Biochemist: The target is peptidoglycan-recognition protein SA, an innate immune protein of Drosophila melanogaster. What is the site like?

Structural biologist: It is mostly loops, with a helical face and one strand residue. Every structure and binding outcome we discuss is a computational prediction, and none comes from an assay.

Biochemist: The target sequence is: GKSRQRSPANCPTIKLKRQWGGKPSLGLHYQVRPIRYVVIHHTVTGECSGLLKCAEILQNMQAYHQNELDFNDISYNFLIGNDGIVYEGTGWGLRGAHTYGYNAIGTGIAFIGNFVDKLPSDAALQAAKDLLACGVQQGELSEDYALIAGSQVISTQSPGLTLYNEIQEWPHWLSNP

The starting nanobody, numbered sequentially along its chain, is: EVKLVESGGGLVQPGGSLRLSCAASGFSFKIFLMAWYRQTPGKQRDLVADISIYGYTNYGDSVKGRFTISRDNTKNTVYLQMNSLKPEDTAVYYCTAIPQAGFAPEEFEKSWGQGTQVTVSS

Folding the sequences together gives this model.
């Protein structure tokens, strides 16, 4: 059949790994679609706006993940800048390294920054919502996917308390995963 | 088992400097945010500084510009360089490790070292 590469209405533009200067994955592990979990994180880095600043942060993160942690790639499926731009990590349908126990069955989305004491920008929050809607529309996420925070399922502070409080008001939030 | 050992405290005159160290073992240091807290008697522990796995730092308002946190992943050690010390910096200083993101495979209970006393007085 034909590819579903035509962009549906309301899907955000995603900056591809090559566009932010990311290196290729060292190995690919495919997931079984559709994905039933979305796990929200923050990166605990500086915030960024604009491709140049965000690319610097992403390249440094990927290098740490590949070189120091022995991951195949940057650990998250997607990352979101405070400018509202979605950056491709491992992308749809590939196993990340973002959440122990959930990498094979979940899409990891990280907001770039530290959101313990503040929210990401409105643009970043909206970009995440748009990405999730697009994922459902394109069959990457199940229509009844569960939205969870990393801190609900592993011992971490991610995505930070302020962001945690925000996302529990979002559709698909699962309070007891 | 998780072990955190603070050192480098002591008695110092106002305006002086100290360098604290925290040696860590029993966990994968490279996946933890490291932090220094301090506590005076009868008060809760206050954040002094923290440092992410990527080297991004955060400081309490009262120490910003005077203290510098750093980490050495090859030695599993976090440091606190304390300059221009003031009497209000007198406290027991503790380090702690906080899992960063979802990289840790097991449940981690927050752990503290025994602390190192810093006393700033003439």
């Amino acid at each position: 059949g034909k590819s579903r590469q035509r962009s549906p209405a309301n899907c955000p533009t995603i900056k591809l790994k090559r566009q932010w200067g990311g290196k290729p994955s060292l190995g690919l592990h495919y997931q079984v679609r559709p994905i039933r979990y979305v796990v929200i994180h923050h990166t605990v880095t500086g915030e960024c706006s604009g491709l140049l600043k965000c690319a610097e942060i992403l390249q440094n993160m990927q290098a740490y993940h590949q070189n120091e942690l022995d991951f195949n790639d940057i650990s998250y499926n997607f990352l979101i800048g405070n400018d509202g731009i979605v950056y491709e990590g491992t992308g749809w349908g590939l196993r990340g390294a973002h959440t122990y126990g959930y990498n094979a069955i979940g899409t990891g989305i990280a907001f770039i920054g530290n959101f313990v004491d503040k929210l990401p920008s409105d643009a970043a929050l909206q970009a995440a919502k748009d990405l999730l809607a697009c994922g459902v529309q394109q069959g990457e996420l199940s229509e009844d996917y569960a939205l969870i925070a990393g801190s609900q399922v592993i011992s971490t502070q991610s995505p930070g308390l302020t962001l945690y409080n925000e996302i529990q008001e979002w559709p698909h939030w699962l309070s007891n995963p | 088992e998780v072990k955190l050992v603070e050192s480098g405290g002591g008695l110092v005159q106002p305006g002086g400097s100290l360098r604290l160290s925290c040696a860590a073992s029993g966990f994968s240091f490279k996946i933890f945010l490291m932090a220094w807290y301090r506590q005076t008697p009868g008060k809760q522990r206050d954040l002094v500084a923290d440092i992410s796995i990527y080297g991004y730092t955060n400081y309490g308002d009262s120490v910003k510009g005077r203290f510098t946190i750093s980490r050495d992943n090859t030695k599993n050690t976090v440091y606190l360089q304390m300059n221009s010390l003031k009497p209000e910096d007198t406290a027991v200083y503790y380090c702690t490790a906080i899992p960063q993101a979802g990289f840790a495979p097991e449940e981690f209970e927050k752990s503290w070292g025994q602390g190192t006393q810093v006393t700033v007085s003439s």

The first round swaps Ile98 to Glu in the binder's CDR3. What happens?

Structural biologist: Ile98 rests against target Gln157. The swap ranks worse and is dropped. Glu98 hydrogen-bonds to Gln157, but backbone bonds to target Thr156 and His98 disappear, along with a contact to Leu69, probably outweighing that gain.

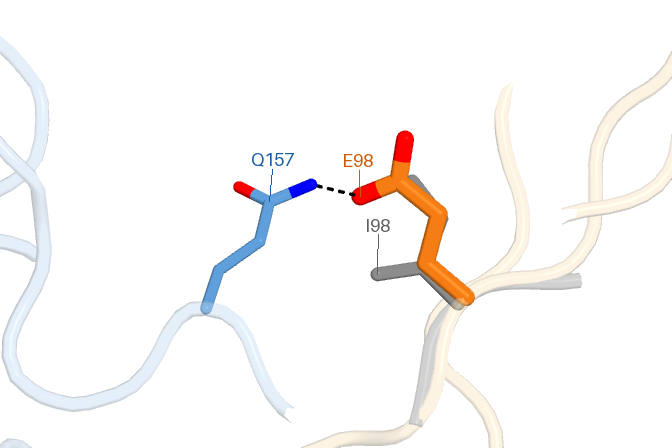
Binder Ile98 to Glu beside target Gln157, with the old side chain gray, the new one orange and target residues blue. Dashes in these pictures mark polar contacts in a single prediction; the description keeps to bonds found in a majority of the models.

Biochemist: What about Ala101 to Gly, in the same loop?

Structural biologist: Ala101 bonds through its backbone to target Thr156. Predicted affinity rises, making this the incumbent, the design that further swaps build on. Glycine keeps the same bond, so the contacts don't explain the gain. Perhaps losing the methyl group lets the loop settle more easily.

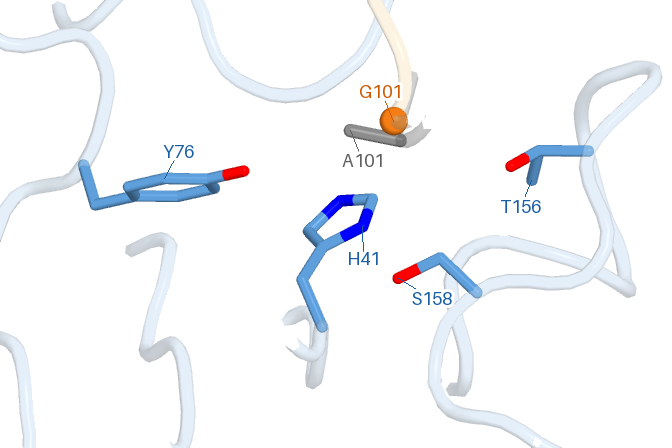
Binder Ala101 to Gly among target His41, Tyr76, Thr156 and Ser158.

Biochemist: And Phe103 to Met, further along CDR3?

Structural biologist: The ring lies against target Leu69, Phe71 and Ser75. Methionine underperforms in silico, so phenylalanine stays. Of those partners, Met103 keeps only Phe71, although the loop gains contacts elsewhere. A flexible chain probably fills this space less well than a broad ring.

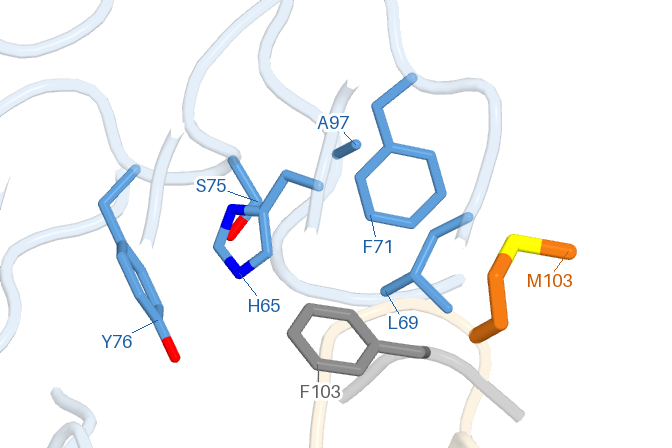
Binder Phe103 to Met, with target residues including Leu69, Phe71 and Ser75.

Biochemist: How do Ile98 to Glu and Pro99 to Glu fare together?

Structural biologist: These CDR3 neighbours touch target Gln157 and Ser155, respectively. The pair ranks about level with the incumbent, which stays. Glu98 touches and hydrogen-bonds to Gln157, while the backbones of binder Glu99 and Gln100 bond to target Thr156 and Gly101 lets go. The gains and losses may cancel.

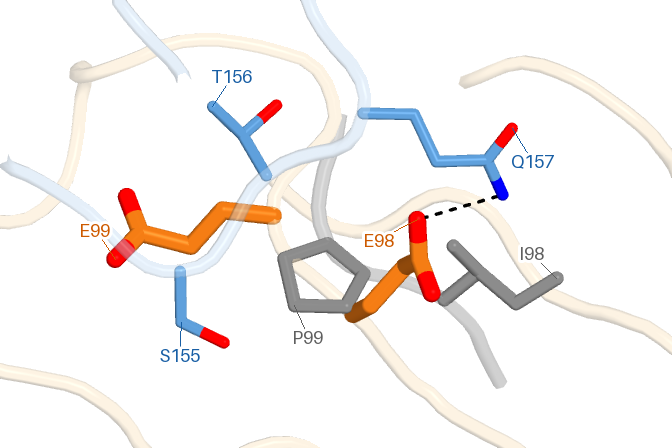
Binder Ile98 to Glu and Pro99 to Glu beside target Ser155, Thr156 and Gln157.

Biochemist: Suppose Ile98 to Glu comes with Pro105 to Asp?

Structural biologist: Ile98 meets target Gln157, and Pro105, also in CDR3, leans on target Tyr100. This design is predicted to bind better and becomes the incumbent. Glu98 adds a hydrogen bond to Gln157. Asp105 only grazes Tyr100, but binder Glu107 now rests there, and Phe103 also reaches target His65 and Tyr76. The loop may be reseating, though Asp105 is never tried alone, so the credit belongs to the pair.

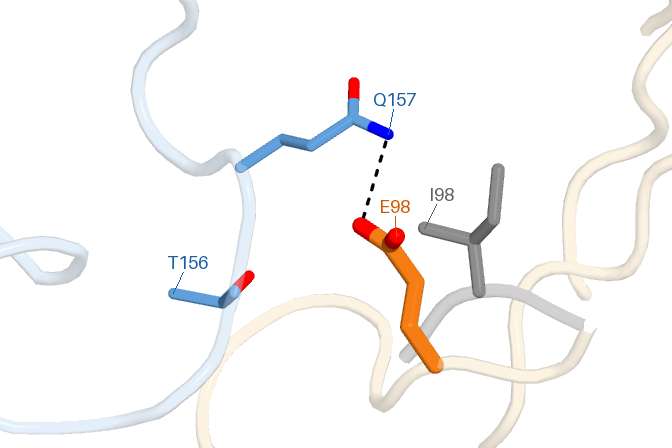
Binder Ile98 to Glu beside target Thr156 and Gln157.

Biochemist: Over in CDR2, what does Tyr56 to Leu do?

Structural biologist: Tyr56 covers target Thr45 and Gly46. Predicted affinity falls sharply, and tyrosine is retained. Leucine reaches only Thr45, and binder Ser52 loses its hydrogen bond to the backbone of target Val44. A flat ring likely suits the backbone exposed at glycine and helps position CDR2.

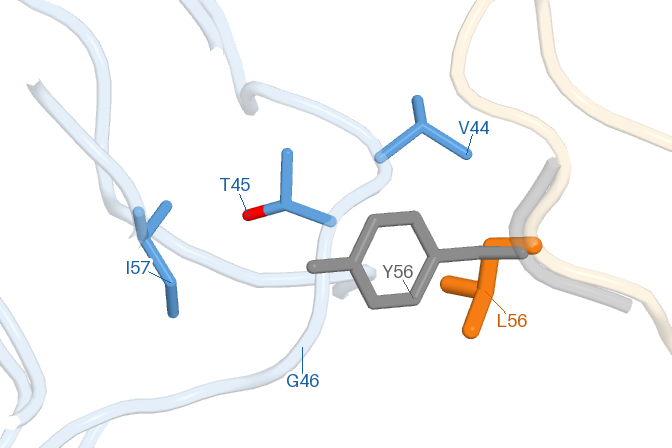
Binder Tyr56 to Leu near target Val44, Thr45, Gly46 and Ile57.

Biochemist: Next come Leu33 to Tyr in CDR1 and Phe103 to Ser in CDR3.

Structural biologist: Leu33 skims target Val44 and Gln157, while Phe103 nestles among target His65, Leu69, Phe71, Ser75 and Tyr76. The result is a far poorer predicted binder and is discarded. Tyr33 engages Val44 and Gln157 more closely. Ser103 shifts toward target Thr99 and Tyr100, making backbone bonds to target Ala97, Tyr100 and Asn103. Vacating the ring's pocket is a plausible cause, consistent with the methionine result, but neither swap is isolated.

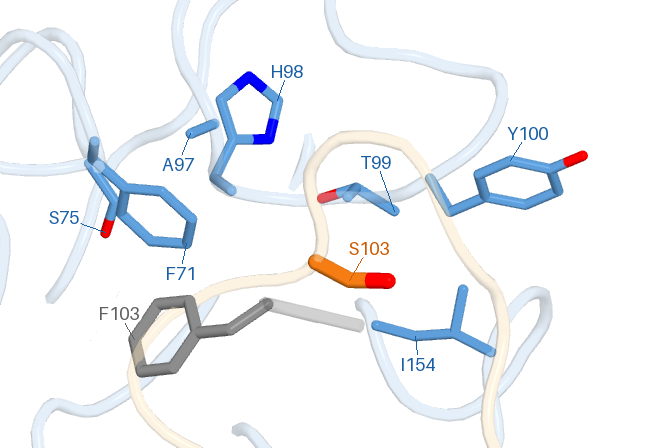
Binder Phe103 to Ser, with target residues including Phe71, Ser75, Ala97 and Tyr100.

Biochemist: What about Gly102 to Asn in CDR3?

Structural biologist: Gly102 pairs backbone to backbone with target His98 and Tyr100. Asparagine ranks far worse, so glycine remains. Asn102 contacts target His41, Tyr76 and His98, and hydrogen-bonds to Ser75 and the backbones of Ala97 and His98. Yet the original pairing is gone, suggesting that making room for a side chain displaces the loop.

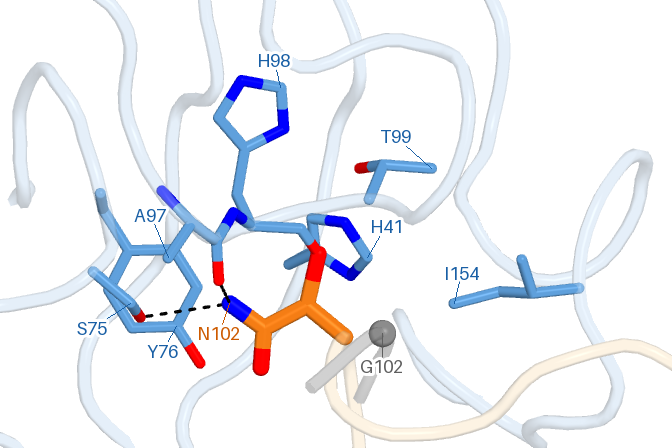
Binder Gly102 to Asn, with target residues including His41, Ser75, Tyr76, Ala97 and His98.

Biochemist: And Pro99 to Glu with Gly101 to Ala?

Structural biologist: In the incumbent, both backbones bond to target Thr156. The combination underperforms heavily in silico and is set aside. Glu99 keeps its bond and adds one to target Ser155, whereas Ala101 loses its bond and only brushes its surroundings. Given the earlier benefit of glycine, I suspect the restored methyl group.

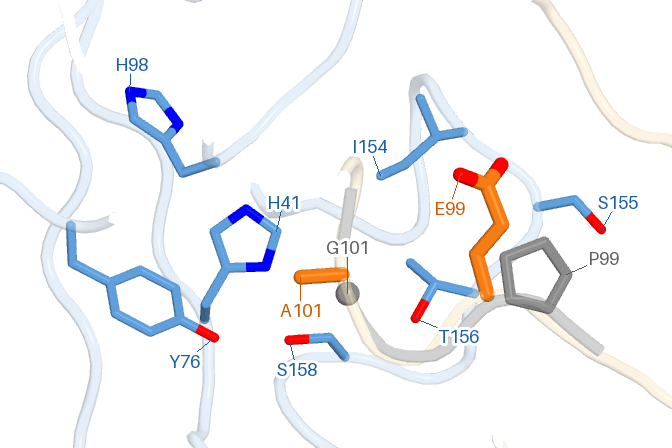
Binder Pro99 to Glu and Gly101 to Ala, with target residues including His41, Tyr76, Ser155 and Thr156.

Biochemist: What if Pro99 to Glu accompanies Phe108 to Leu, also in CDR3?

Structural biologist: Pro99 and Phe108 make backbone bonds to target Thr156 and Ser155, respectively. This pair outperforms the incumbent in silico and replaces it. Glu99 keeps the Thr156 bond, while Leu108 hardly meets Ser155. Binder Glu98 shifts its packing from target Gln157 to Ser155 and Thr156, and binder Gln100 takes over Gly101's bond to Thr156. A better fit along that target loop may be responsible, though neither swap can claim it alone.

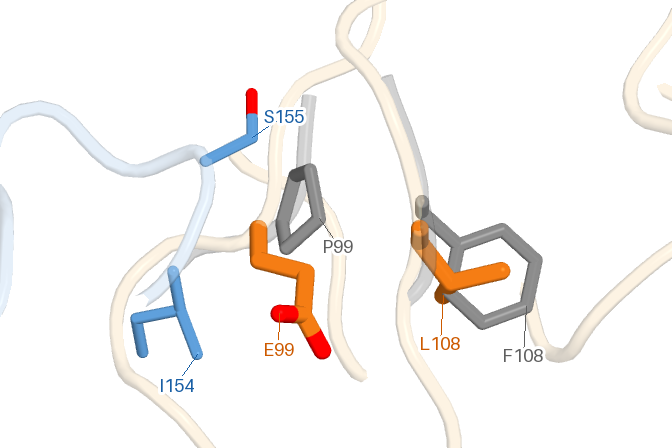
Binder Pro99 to Glu and Phe108 to Leu near target Ile154 and Ser155.

Biochemist: How about Gly102 to Glu plus Glu109 to Leu, both in CDR3?

Structural biologist: Gly102 has its backbone pairing with target His98 and Tyr100, and Glu109 lightly touches target Ser155. The variant is predicted to bind far worse, so the incumbent stands. It cannot be placed reliably on the target, leaving no contacts to interpret. As with asparagine, crowding at binder position 102 is plausible, but Leu109 could contribute.

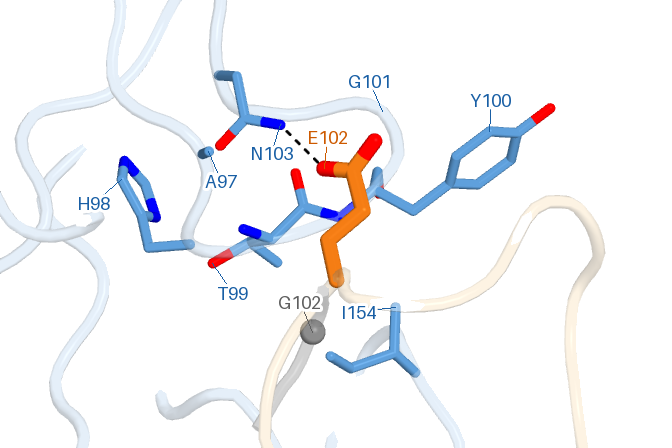
Binder Gly102 to Glu, with target residues including Ala97, His98, Thr99 and Tyr100.

Biochemist: What comes of Glu99 to Asn with Glu106 to Val, in that same loop?

Structural biologist: Glu99's backbone bonds to target Thr156, and Glu106 grazes target Tyr100. Predicted affinity falls, and neither swap is kept. Both new residues preserve those contacts, but binder Glu98 moves back toward target Gln157, and Glu107 leaves Tyr100 for target Ile154 and Ser155. That rearrangement may be the cost.

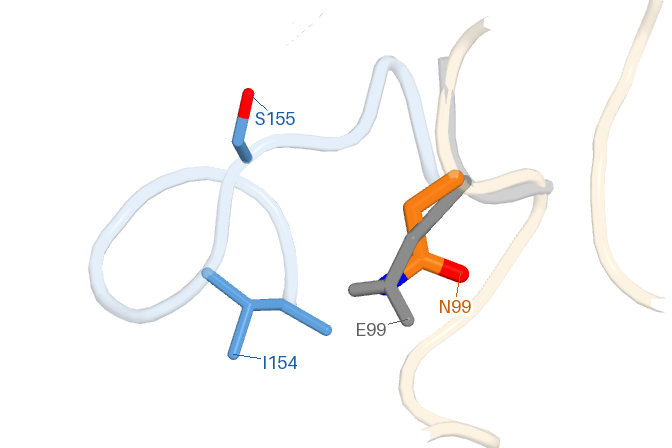
Binder Glu99 to Asn near target Ile154 and Ser155.

Biochemist: And Glu106 to Val by itself?

Structural biologist: Glu106 has just that glancing contact with target Tyr100. Valine makes a poorer predicted binder and is dropped. It is equally peripheral, but binder Gly102 loses its bond to Tyr100, and CDR1 loses packing against target Glu68 and Leu69. The effect seems indirect, perhaps because a branched, nonpolar residue changes the loop's shape.

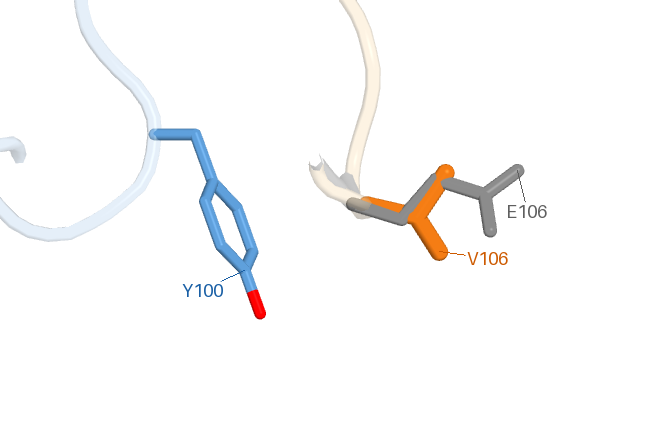
Binder Glu106 to Val beside target Tyr100.

Biochemist: Next door, what does Glu107 to Ile do?

Structural biologist: Glu107 lies against target Tyr100. Predicted affinity is essentially unchanged, and the incumbent stays. Isoleucine touches both Tyr100 and target Ile154, but binder Gly102 loses its bond to Tyr100 and Glu98 its packing against target Ser155, possibly offsetting the gain.

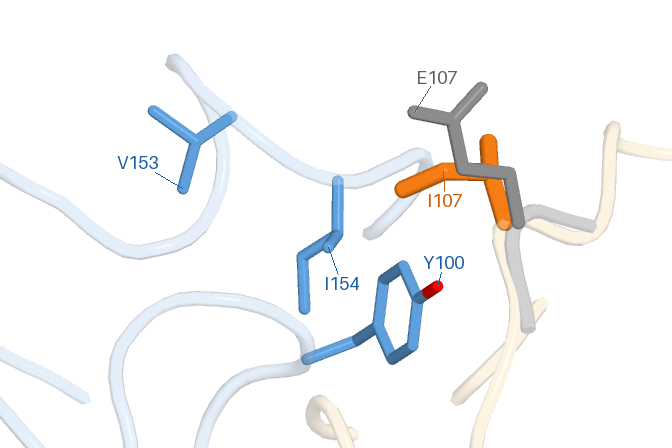
Binder Glu107 to Ile near target Tyr100, Val153 and Ile154.

Biochemist: Which design comes out best overall?

Structural biologist: The incumbent from round ten, which ranks far better than the start and has a confidently predicted interface. It carries Ile98 to Glu, Pro99 to Glu, Ala101 to Gly, Pro105 to Asp and Phe108 to Leu.

Its sequence is: EVKLVESGGGLVQPGGSLRLSCAASGFSFKIFLMAWYRQTPGKQRDLVADISIYGYTNYGDSVKGRFTISRDNTKNTVYLQMNSLKPEDTAVYYCTAEEQGGFADEELEKSWGQGTQVTVSS

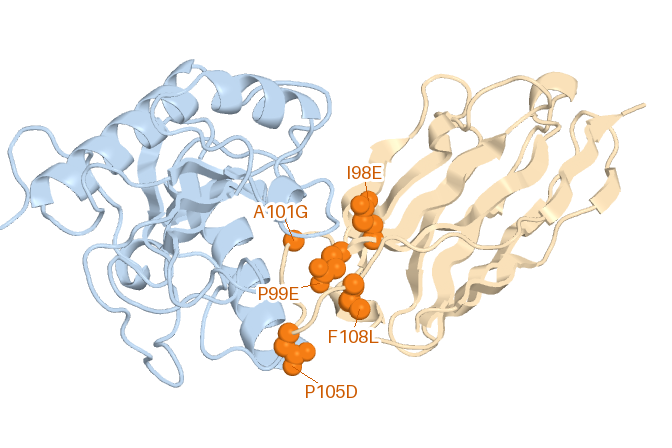
The whole final complex, with the target pale blue, the binder pale orange and side chains that differ from the start as orange spheres.

Biochemist: So what does this target want from a binder?

Structural biologist: The predictions favor a CDR3 that brings its backbone close to target His98, Tyr100 and Thr156, with glycines at binder positions 101 and 102. They also favor two aromatic anchors: Phe103 in the pocket around target Phe71, and Tyr56 across target Thr45 and Gly46.

Other binder residues hold the modelled interface but are never varied. Lys30 forms a salt bridge with target Glu68, while Ile31, Ile53 and Tyr54 cover the helical face, and Ser52 and Gln100 bond to the target backbone at Val44 and Thr43.

In the binder, Glu98 with Asp105, and Glu99 with Leu108, are favored as pairs. Position 106 prefers glutamate to valine, while 107 accepts glutamate or isoleucine. The predictions argue against shrinking either aromatic anchor, adding side chains at the two glycines, or trading established backbone bonds for a greater number of side-chain contacts.